Biochemist: The binder covers a helical surface of ATP synthase subunit delta from Bacillota, where hydrophobic side chains lie among charged ones.

The target sequence is: MTQAARVYGESMYELALSEGLSGEILEEMKVIRRLFQENPDYVHLLSESSIPGNERIDLIETAFGKQAERYLVNFIKLLCEKNLLREFGGCCDEYLRRYNQDNGIAEATATSAVPLTEAQAEALKQKLEKLSGKKISLSLKTNPSLLGGVRVELEGKELDGTVKGRLDGLSRKLDSLTL

The starting minibinder, 73 residues long, is: METEEERLARAAKRAIRTGDLEDPEQLAAYLAFRKKNGYAEEEPEAFEAFLEEVYRAMEARGGVDEEEYRALL

Structure prediction before any mutation:
Amino acid sequence: MTQAARVYGESMYELALSEGLSGEILEEMKVIRRLFQENPDYVHLLSESSIPGNERIDLIETAFGKQAERYLVNFIKLLCEKNLLREFGGCCDEYLRRYNQDNGIAEATATSAVPLTEAQAEALKQKLEKLSGKKISLSLKTNPSLLGGVRVELEGKELDGTVKGRLDGLSRKLDSLTL
Amino acid sequence: METEEERLARAAKRAIRTGDLEDPEQLAAYLAFRKKNGYAEEEPEAFEAFLEEVYRAMEARGGVDEEEYRALL
Repeated sequence: MTQAARVYGESMYELALSEGLSGEILEEMKVIRRLFQENPDYVHLLSESSIPGNERIDLIETAFGKQAERYLVNFIKLLCEKNLLREFGGCCDEYLRRYNQDNGIAEATATSAVPLTEAQAEALKQKLEKLSGKKISLSLKTNPSLLGGVRVELEGKELDGTVKGRLDGLSRKLDSLTL
Repeated sequence: METEEERLARAAKRAIRTGDLEDPEQLAAYLAFRKKNGYAEEEPEAFEAFLEEVYRAMEARGGVDEEEYRALL
């Protein structure tokens, strides 16, 4: 992560927090980040284009002005004007890190061979909350190649053998559910 | 004493809040940079060079003390 991404990401978070919009802007950042990842030619157009700066700013307003919080739209315009739009992902990473820290949230990903039911996902989330002492933002993935059970990553780390043993008890319970 | 990082953050927050991308402090710093480095007229390359120098200084030091920041202005 560059120093520019840290400074701008922190600045966006601090402003959003002071305006009571930190959660709303986070969700919008996730959507826009995915849009940029899926449309790299759009990012290239805004970053290395012969298009004048004011026209690039107008393109951003047209794309996001009615769909995202004004502060986030202004943030994207600022990154574009500074030729830092490629750093948007790093800014989102810093924003999310600060948001999770302030709200006592840990990111978790559960991968299973078949989709978990809502009840199974909630049970897993509650178990992870008990184990971590934090709120859990649980993402669910399906990998048909798994032979059974649930693979869990917590804050980017696969759980170790001791924690795995406690989750194995939960995994057997989840497997026994007819839902 | 405000560091370069703190001044950049303050400028960023003002721009995000208002939508006004012009920053009087940054403009003054840019004009001083142009004069110091002999850019005869307003050129796109001059502003990009200014930003690269500011960010390079921030990366190299992890921050800038007040005296060093004023030298960049």

How do they meet?

Structural biologist: The binder's first helix lies across target residues including V7, Y8, L15 and F75, and the following loop reaches target I57 and L78. All structures and outcomes here are computed predictions, with nothing measured in a lab. Each candidate is compared with the parent sequence, meaning the best design so far. Residues belong to the binder unless we call them the target's.

Biochemist: In the first helix, K13 touches target S11 and forms a salt bridge with target E14. I16 nestles against target M12, L15, Y71 and F75, with a backbone hydrogen bond to target N74. Does K13I/I16V improve binding?

Structural biologist: No, predicted binding is far worse, and the binder cannot be placed reliably. Losing a charge pair and shortening a well-packed side chain could both hurt, but their effects cannot be separated.

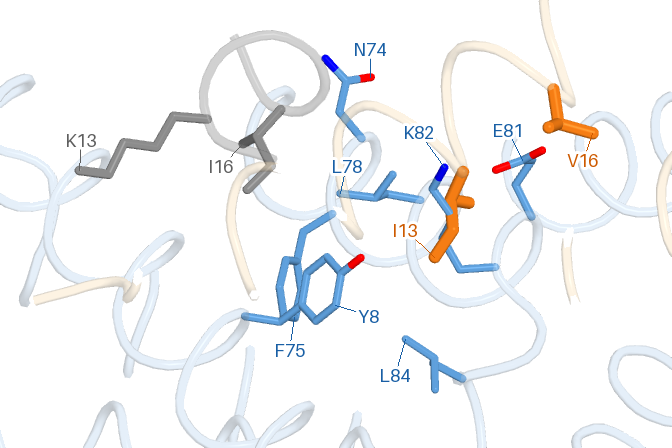
K13I/I16V is laid onto the parent's pose near target Y8, F75 and L78, with old side chains gray, new ones orange and target residues blue. Only one of the repeated predictions is pictured each time, with dashes for its possible hydrogen bonds; the text follows the consensus of the predictions, so the two can differ.

Biochemist: L8 in the first helix touches target V7, while L21 in the loop meets target I57, K77, L78 and E81. Is L8I/L21W a good or bad idea for binding?

Structural biologist: A bad idea; predicted binding drops, and no dependable arrangement emerges. Isoleucine branches closer to the backbone and tryptophan is much larger, so either might fit poorly where leucine sits.

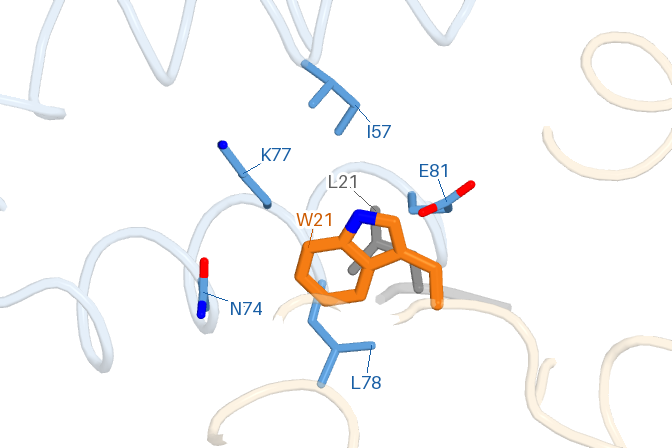
L21W is shown with target I57, K77, L78 and E81.

Biochemist: G19, in the loop, only grazes target N74. Would G19Y make a stronger or weaker candidate?

Structural biologist: Far weaker, the prediction suggests, with no trustworthy placement to inspect. The loop may need backbone angles that favor glycine, or it may lack room for a ring.

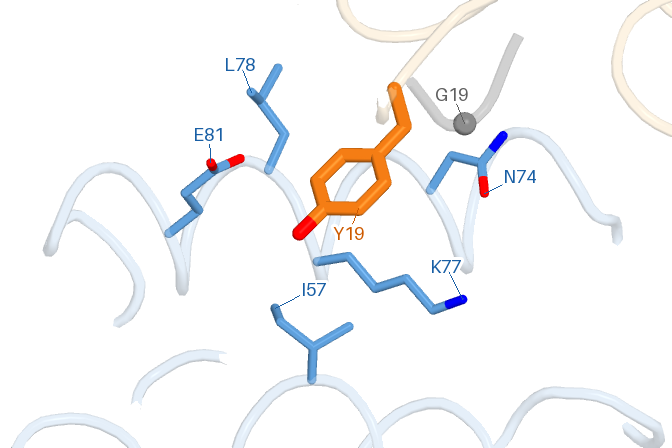
G19Y is shown with target N74, K77 and L78.

Biochemist: Beside I16 and its hydrophobic patch, R17 contacts target L15 and Y71 and pairs with target E19. How does I16W/R17Y change affinity?

Structural biologist: It probably lowers it greatly, according to the prediction, and the binding geometry becomes uncertain. Tryptophan may overfill the patch, while tyrosine gives up arginine's charge.

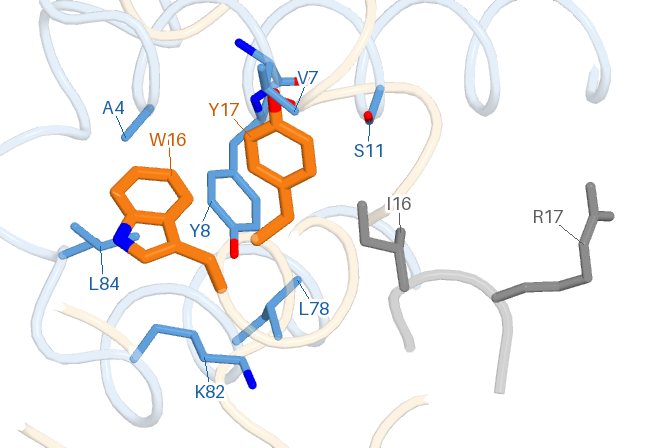
I16W/R17Y is laid onto the parent's pose near target V7, Y8, S11 and L78.

Biochemist: Y30, in the second helix, has no consistent target contact. What does Y30L do to the interaction?

Structural biologist: It greatly tightens the modelled interaction, and this becomes the parent sequence. L30 rests against target K82, the binder shifts, and F33 gains contact with target Q3, A4 and V7. The smaller side chain may let the second helix settle against the target, where lysine's hydrocarbon stem offers leucine a packing surface.

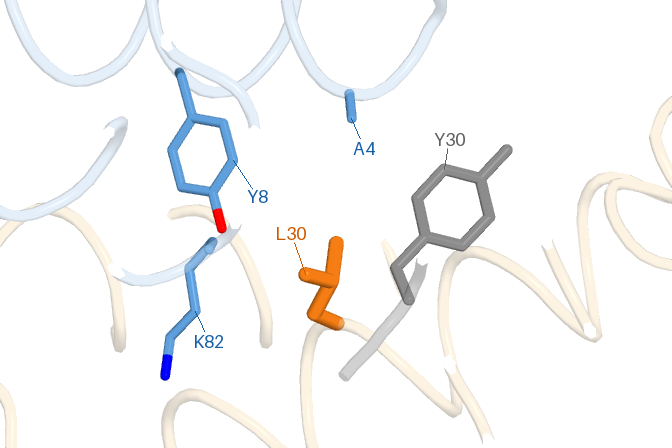
Y30L is shown with target A4, Y8 and K82, with the earlier binder laid onto the candidate's pose.

Biochemist: I16 occupies its hydrophobic patch, while E53 in the third helix has no regular target partner. Does I16S/E53R make the binder bind better?

Structural biologist: No, it is predicted to bind far worse. S16 keeps the backbone hydrogen bond to target N74 and contact with target F75, but loses target M12, L15 and Y71. R53 finds no lasting partner. Lost hydrophobic packing is the likeliest cause, although the charge reversal could contribute.

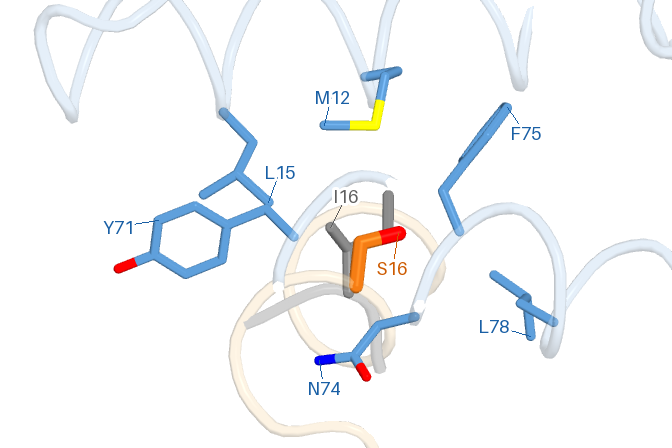
I16S is shown with target M12, L15, Y71, N74 and F75.

Biochemist: In this parent sequence, R17 lies against target L15 and Y71, and E53 remains unengaged. Is R17I/E53T a good or bad idea?

Structural biologist: A bad idea; computed binding falls sharply, leaving no reliable pose. Isoleucine may lack arginine's reach, and both replacements branch near the backbone, which helices tend to like less. Neither can be blamed alone.

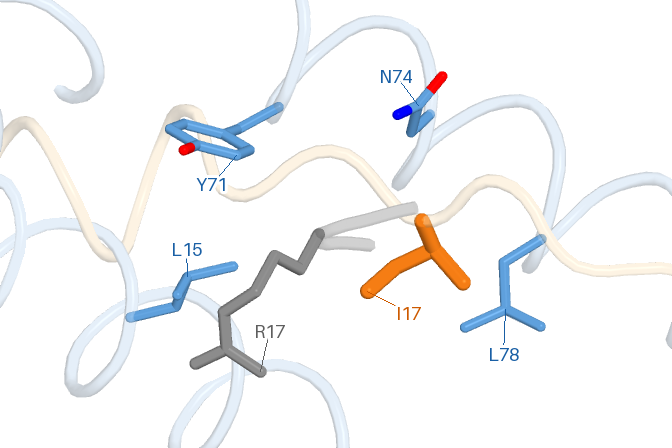
R17I is laid onto the parent's pose near target L15, Y71, N74 and L78.

Biochemist: L8 now touches target V7 and Y8, and L27 in the second helix brushes target K82. Would L8Q/L27K be stronger or weaker?

Structural biologist: Weaker, by prediction. Q8 only skims target Q3 and V7, K27 has no stable contact, and L30 loses its packing against target K82. Polar glutamine probably covers the hydrophobic surface less well, though the added lysine may also unsettle the second helix.

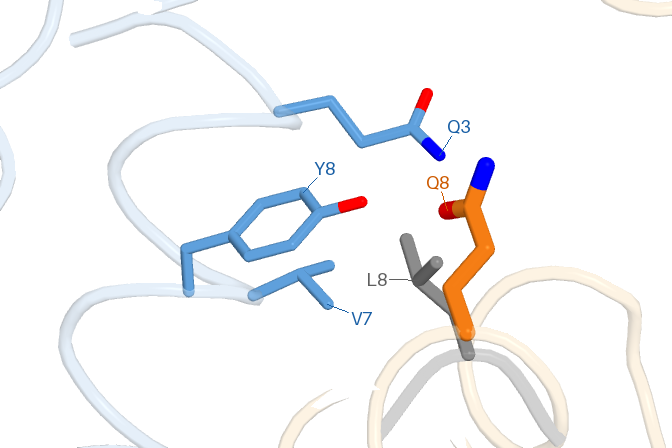
L8Q is shown with target Q3, V7 and Y8.

Biochemist: Q26 in the second helix scarcely reaches target L78 and K82, and E43 sits in a loop without a target partner. How does Q26Y/E43N change affinity?

Structural biologist: It raises the expected affinity, so both changes enter the parent sequence. Y26 hydrogen-bonds to target Y8 and packs against target Y8 and L78, while N43 stays unengaged. Hydrogen bonds involving backbone also appear between A9 and target S11, and between R34 and target K82. Tyrosine's ring and hydroxyl plausibly explain the gain, but this pair does not isolate them.

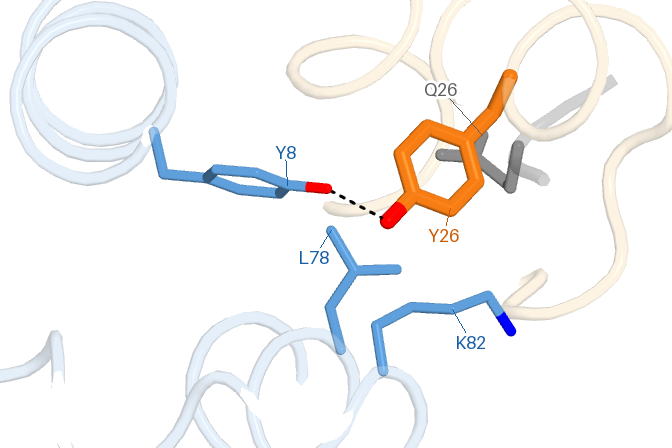
Q26Y is shown with target Y8, L78 and K82.

Biochemist: Neither E4 in the first helix nor L51 in the third keeps contact with the target. What does E4P/L51K do to the interaction?

Structural biologist: It tightens the predicted interaction, and both changes carry forward. Neither new residue engages the target, although L8 regains target Y8 and I16 picks up target S11. The effect may be indirect; the contacts do not show how it arises.

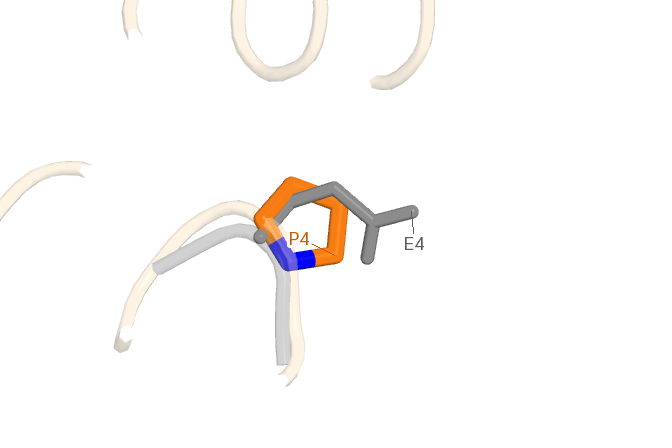
E4P is shown with no target residue near enough to draw.

Biochemist: F47, in the third helix, also lacks a persistent target contact. Does F47E improve binding?

Structural biologist: No, predicted binding stays about the same, and the parent sequence keeps F47. E47 finds no partner either. The hydrogen bond from R34 to target K82 disappears, suggesting that this bond is not essential.

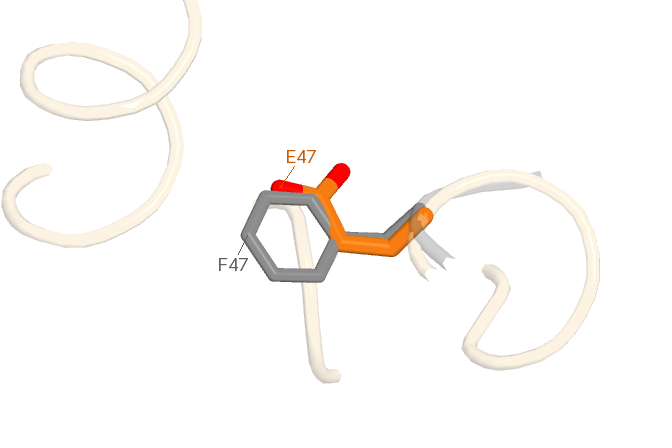
F47E is shown with no target residue close enough to include.

Biochemist: Y26 hydrogen-bonds to target Y8 and lies against target Y8 and L78. Is Y26V a good or bad idea?

Structural biologist: A bad idea; modelled binding drops steeply. V26 only brushes target L78 and K82, and the hydrogen bond is gone. Valine seems too short to span this gap, and this single change supports a real contribution from tyrosine.

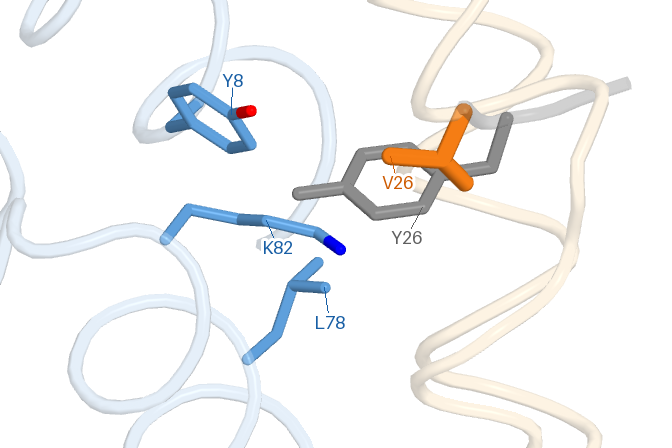
Y26V is shown with target Y8, L78 and K82.

Biochemist: L30 rests against target K82. Would restoring tyrosine with L30Y give a stronger or weaker candidate?

Structural biologist: A weaker one, in the prediction. Y30 still contacts target K82, but R34 loses its hydrogen bond there and I16 loses target S11. The larger ring may alter how the helix seats, consistent with the earlier preference for leucine.

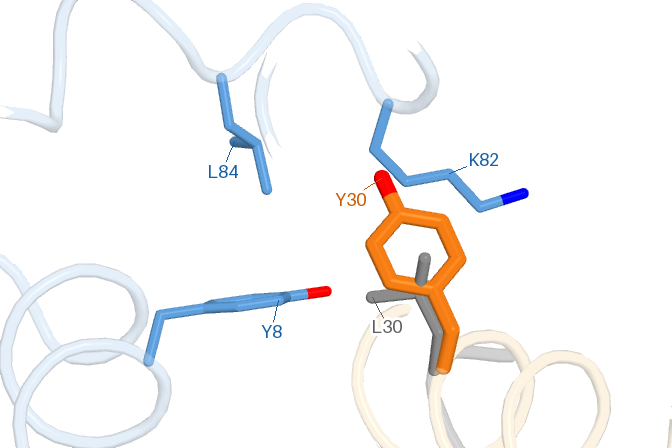
L30Y is shown with target Y8, K82 and L84.

Biochemist: Back at Y26, which spans target Y8 and L78, how does Y26L change affinity?

Structural biologist: It lowers the computed affinity. L26 makes only glancing contact with target L78 and cannot supply the side-chain hydrogen bond. Hydrophobic character alone appears insufficient here.

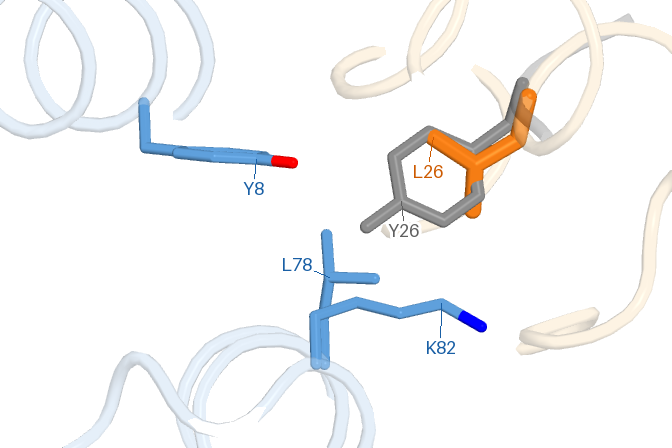
Y26L is shown with target Y8, L78 and K82.

Biochemist: In the second helix, L27 grazes target K82 and R34 hydrogen-bonds to that residue's backbone. What does L27S/R34K do to the interaction?

Structural biologist: It loosens the predicted interaction. Both new residues only skim target K82, and the hydrogen bond is lost. Since F47E loses that bond without a clear penalty, it may not be the explanation. Serine could also make the helix less stable.

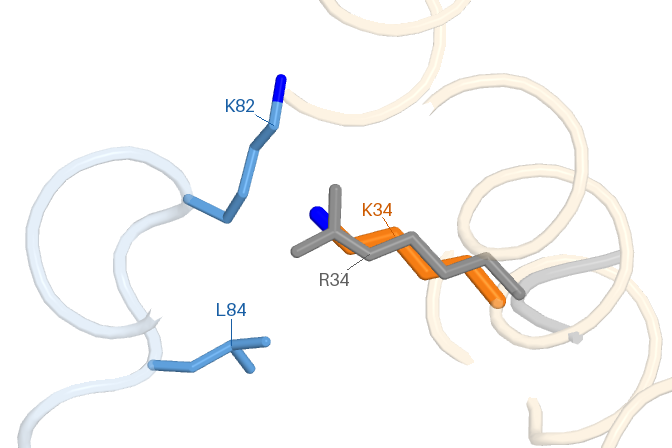
R34K is shown with target K82 and L84.

Biochemist: Given Y26's packing against target Y8 and L78 and its hydrogen bond to the former, does Y26I improve binding?

Structural biologist: No, it is expected to bind worse. I26 reaches target Y8 and L78 only marginally. Like valine and leucine, it lacks both the ring and the hydroxyl, so we cannot tell which feature matters more.

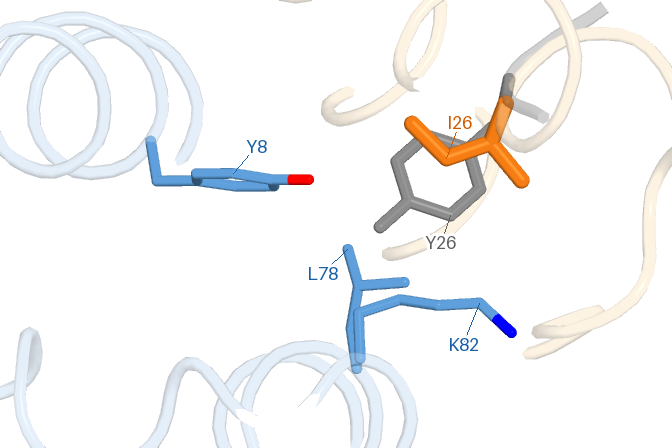
Y26I is shown with target Y8, L78 and K82.

Biochemist: L30's packing partner, target K82, is positively charged. Is L30D a good or bad idea?

Structural biologist: A bad idea; predicted binding drops. Yet D30 keeps contact with target K82, forms a salt bridge with it and hydrogen-bonds to target Y8. Those bonds may not repay the cost of stripping water from aspartate, which is also a poorer helix former than leucine.

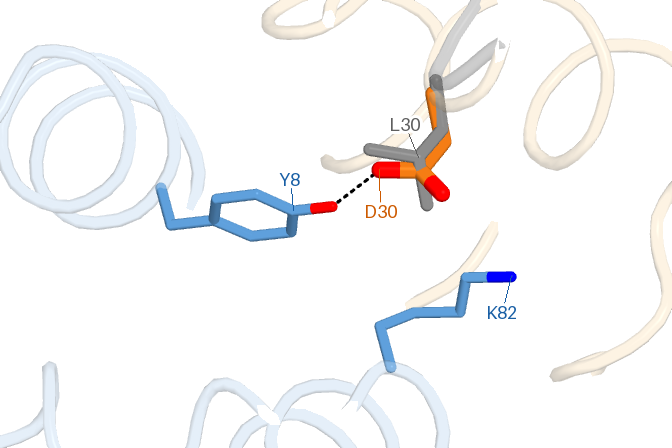
L30D is shown with target Y8 and K82.

Biochemist: T18, at the end of the first helix, lightly touches target N74. Would T18S be stronger or weaker?

Structural biologist: Neither; it is predicted to be equivalent, so T18 stays. S18 keeps the same light contact, suggesting that threonine's methyl group adds little. I16 loses target S11 here too, so that loss alone is unlikely to explain the weaker candidates that share it.

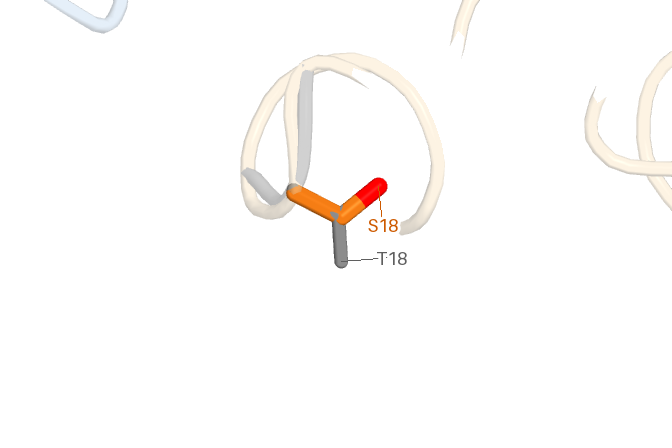
T18S is shown with no target residue near enough to draw.

Biochemist: Which design comes out best overall?

Structural biologist: The one carrying E4P/Q26Y/Y30L/E43N/L51K. Its predicted binding is far better than that of the starting design, and its interface is modelled with confidence.

Its sequence is: METPEERLARAAKRAIRTGDLEDPEYLAALLAFRKKNGYAEENPEAFEAFKEEVYRAMEARGGVDEEEYRALL

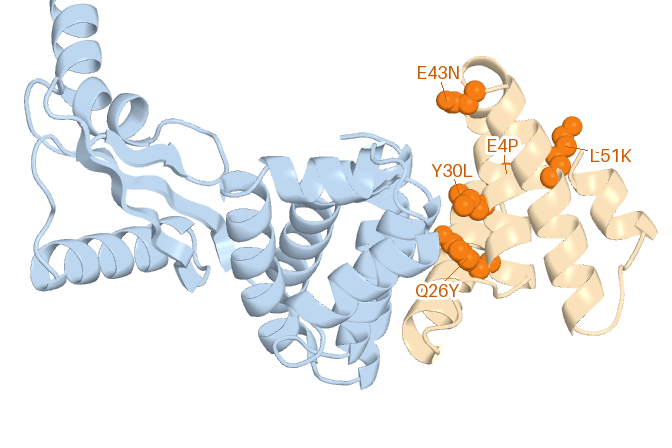
The whole final complex shows the target in pale blue and the binder in pale orange, with side chains that differ from the start as orange spheres.

Biochemist: What does this target want from a binder?

Structural biologist: The predictions favor closely fitted hydrophobic packing from the first two helices. In the first, L8 covers target V7 and Y8, I16 fills the patch around target M12, L15, Y71 and F75, and the long side chains of K13 and R17 reach target L15. In the loop, L21 meets target I57, K77 and L78. Support for these residues comes from contacts and paired changes, so their individual importance is less certain.

Single changes give clearer preferences: glycine at binder position 19, tyrosine at 26 to pack against and hydrogen-bond with target Y8, and leucine at 30 against target K82. The predictions disfavor tyrosine at 19, aliphatic replacements at 26, and tyrosine or aspartate at 30, even when a salt bridge forms. More tentatively, they argue against shrinking or enlarging I16, or replacing the long, basic side chains beside it.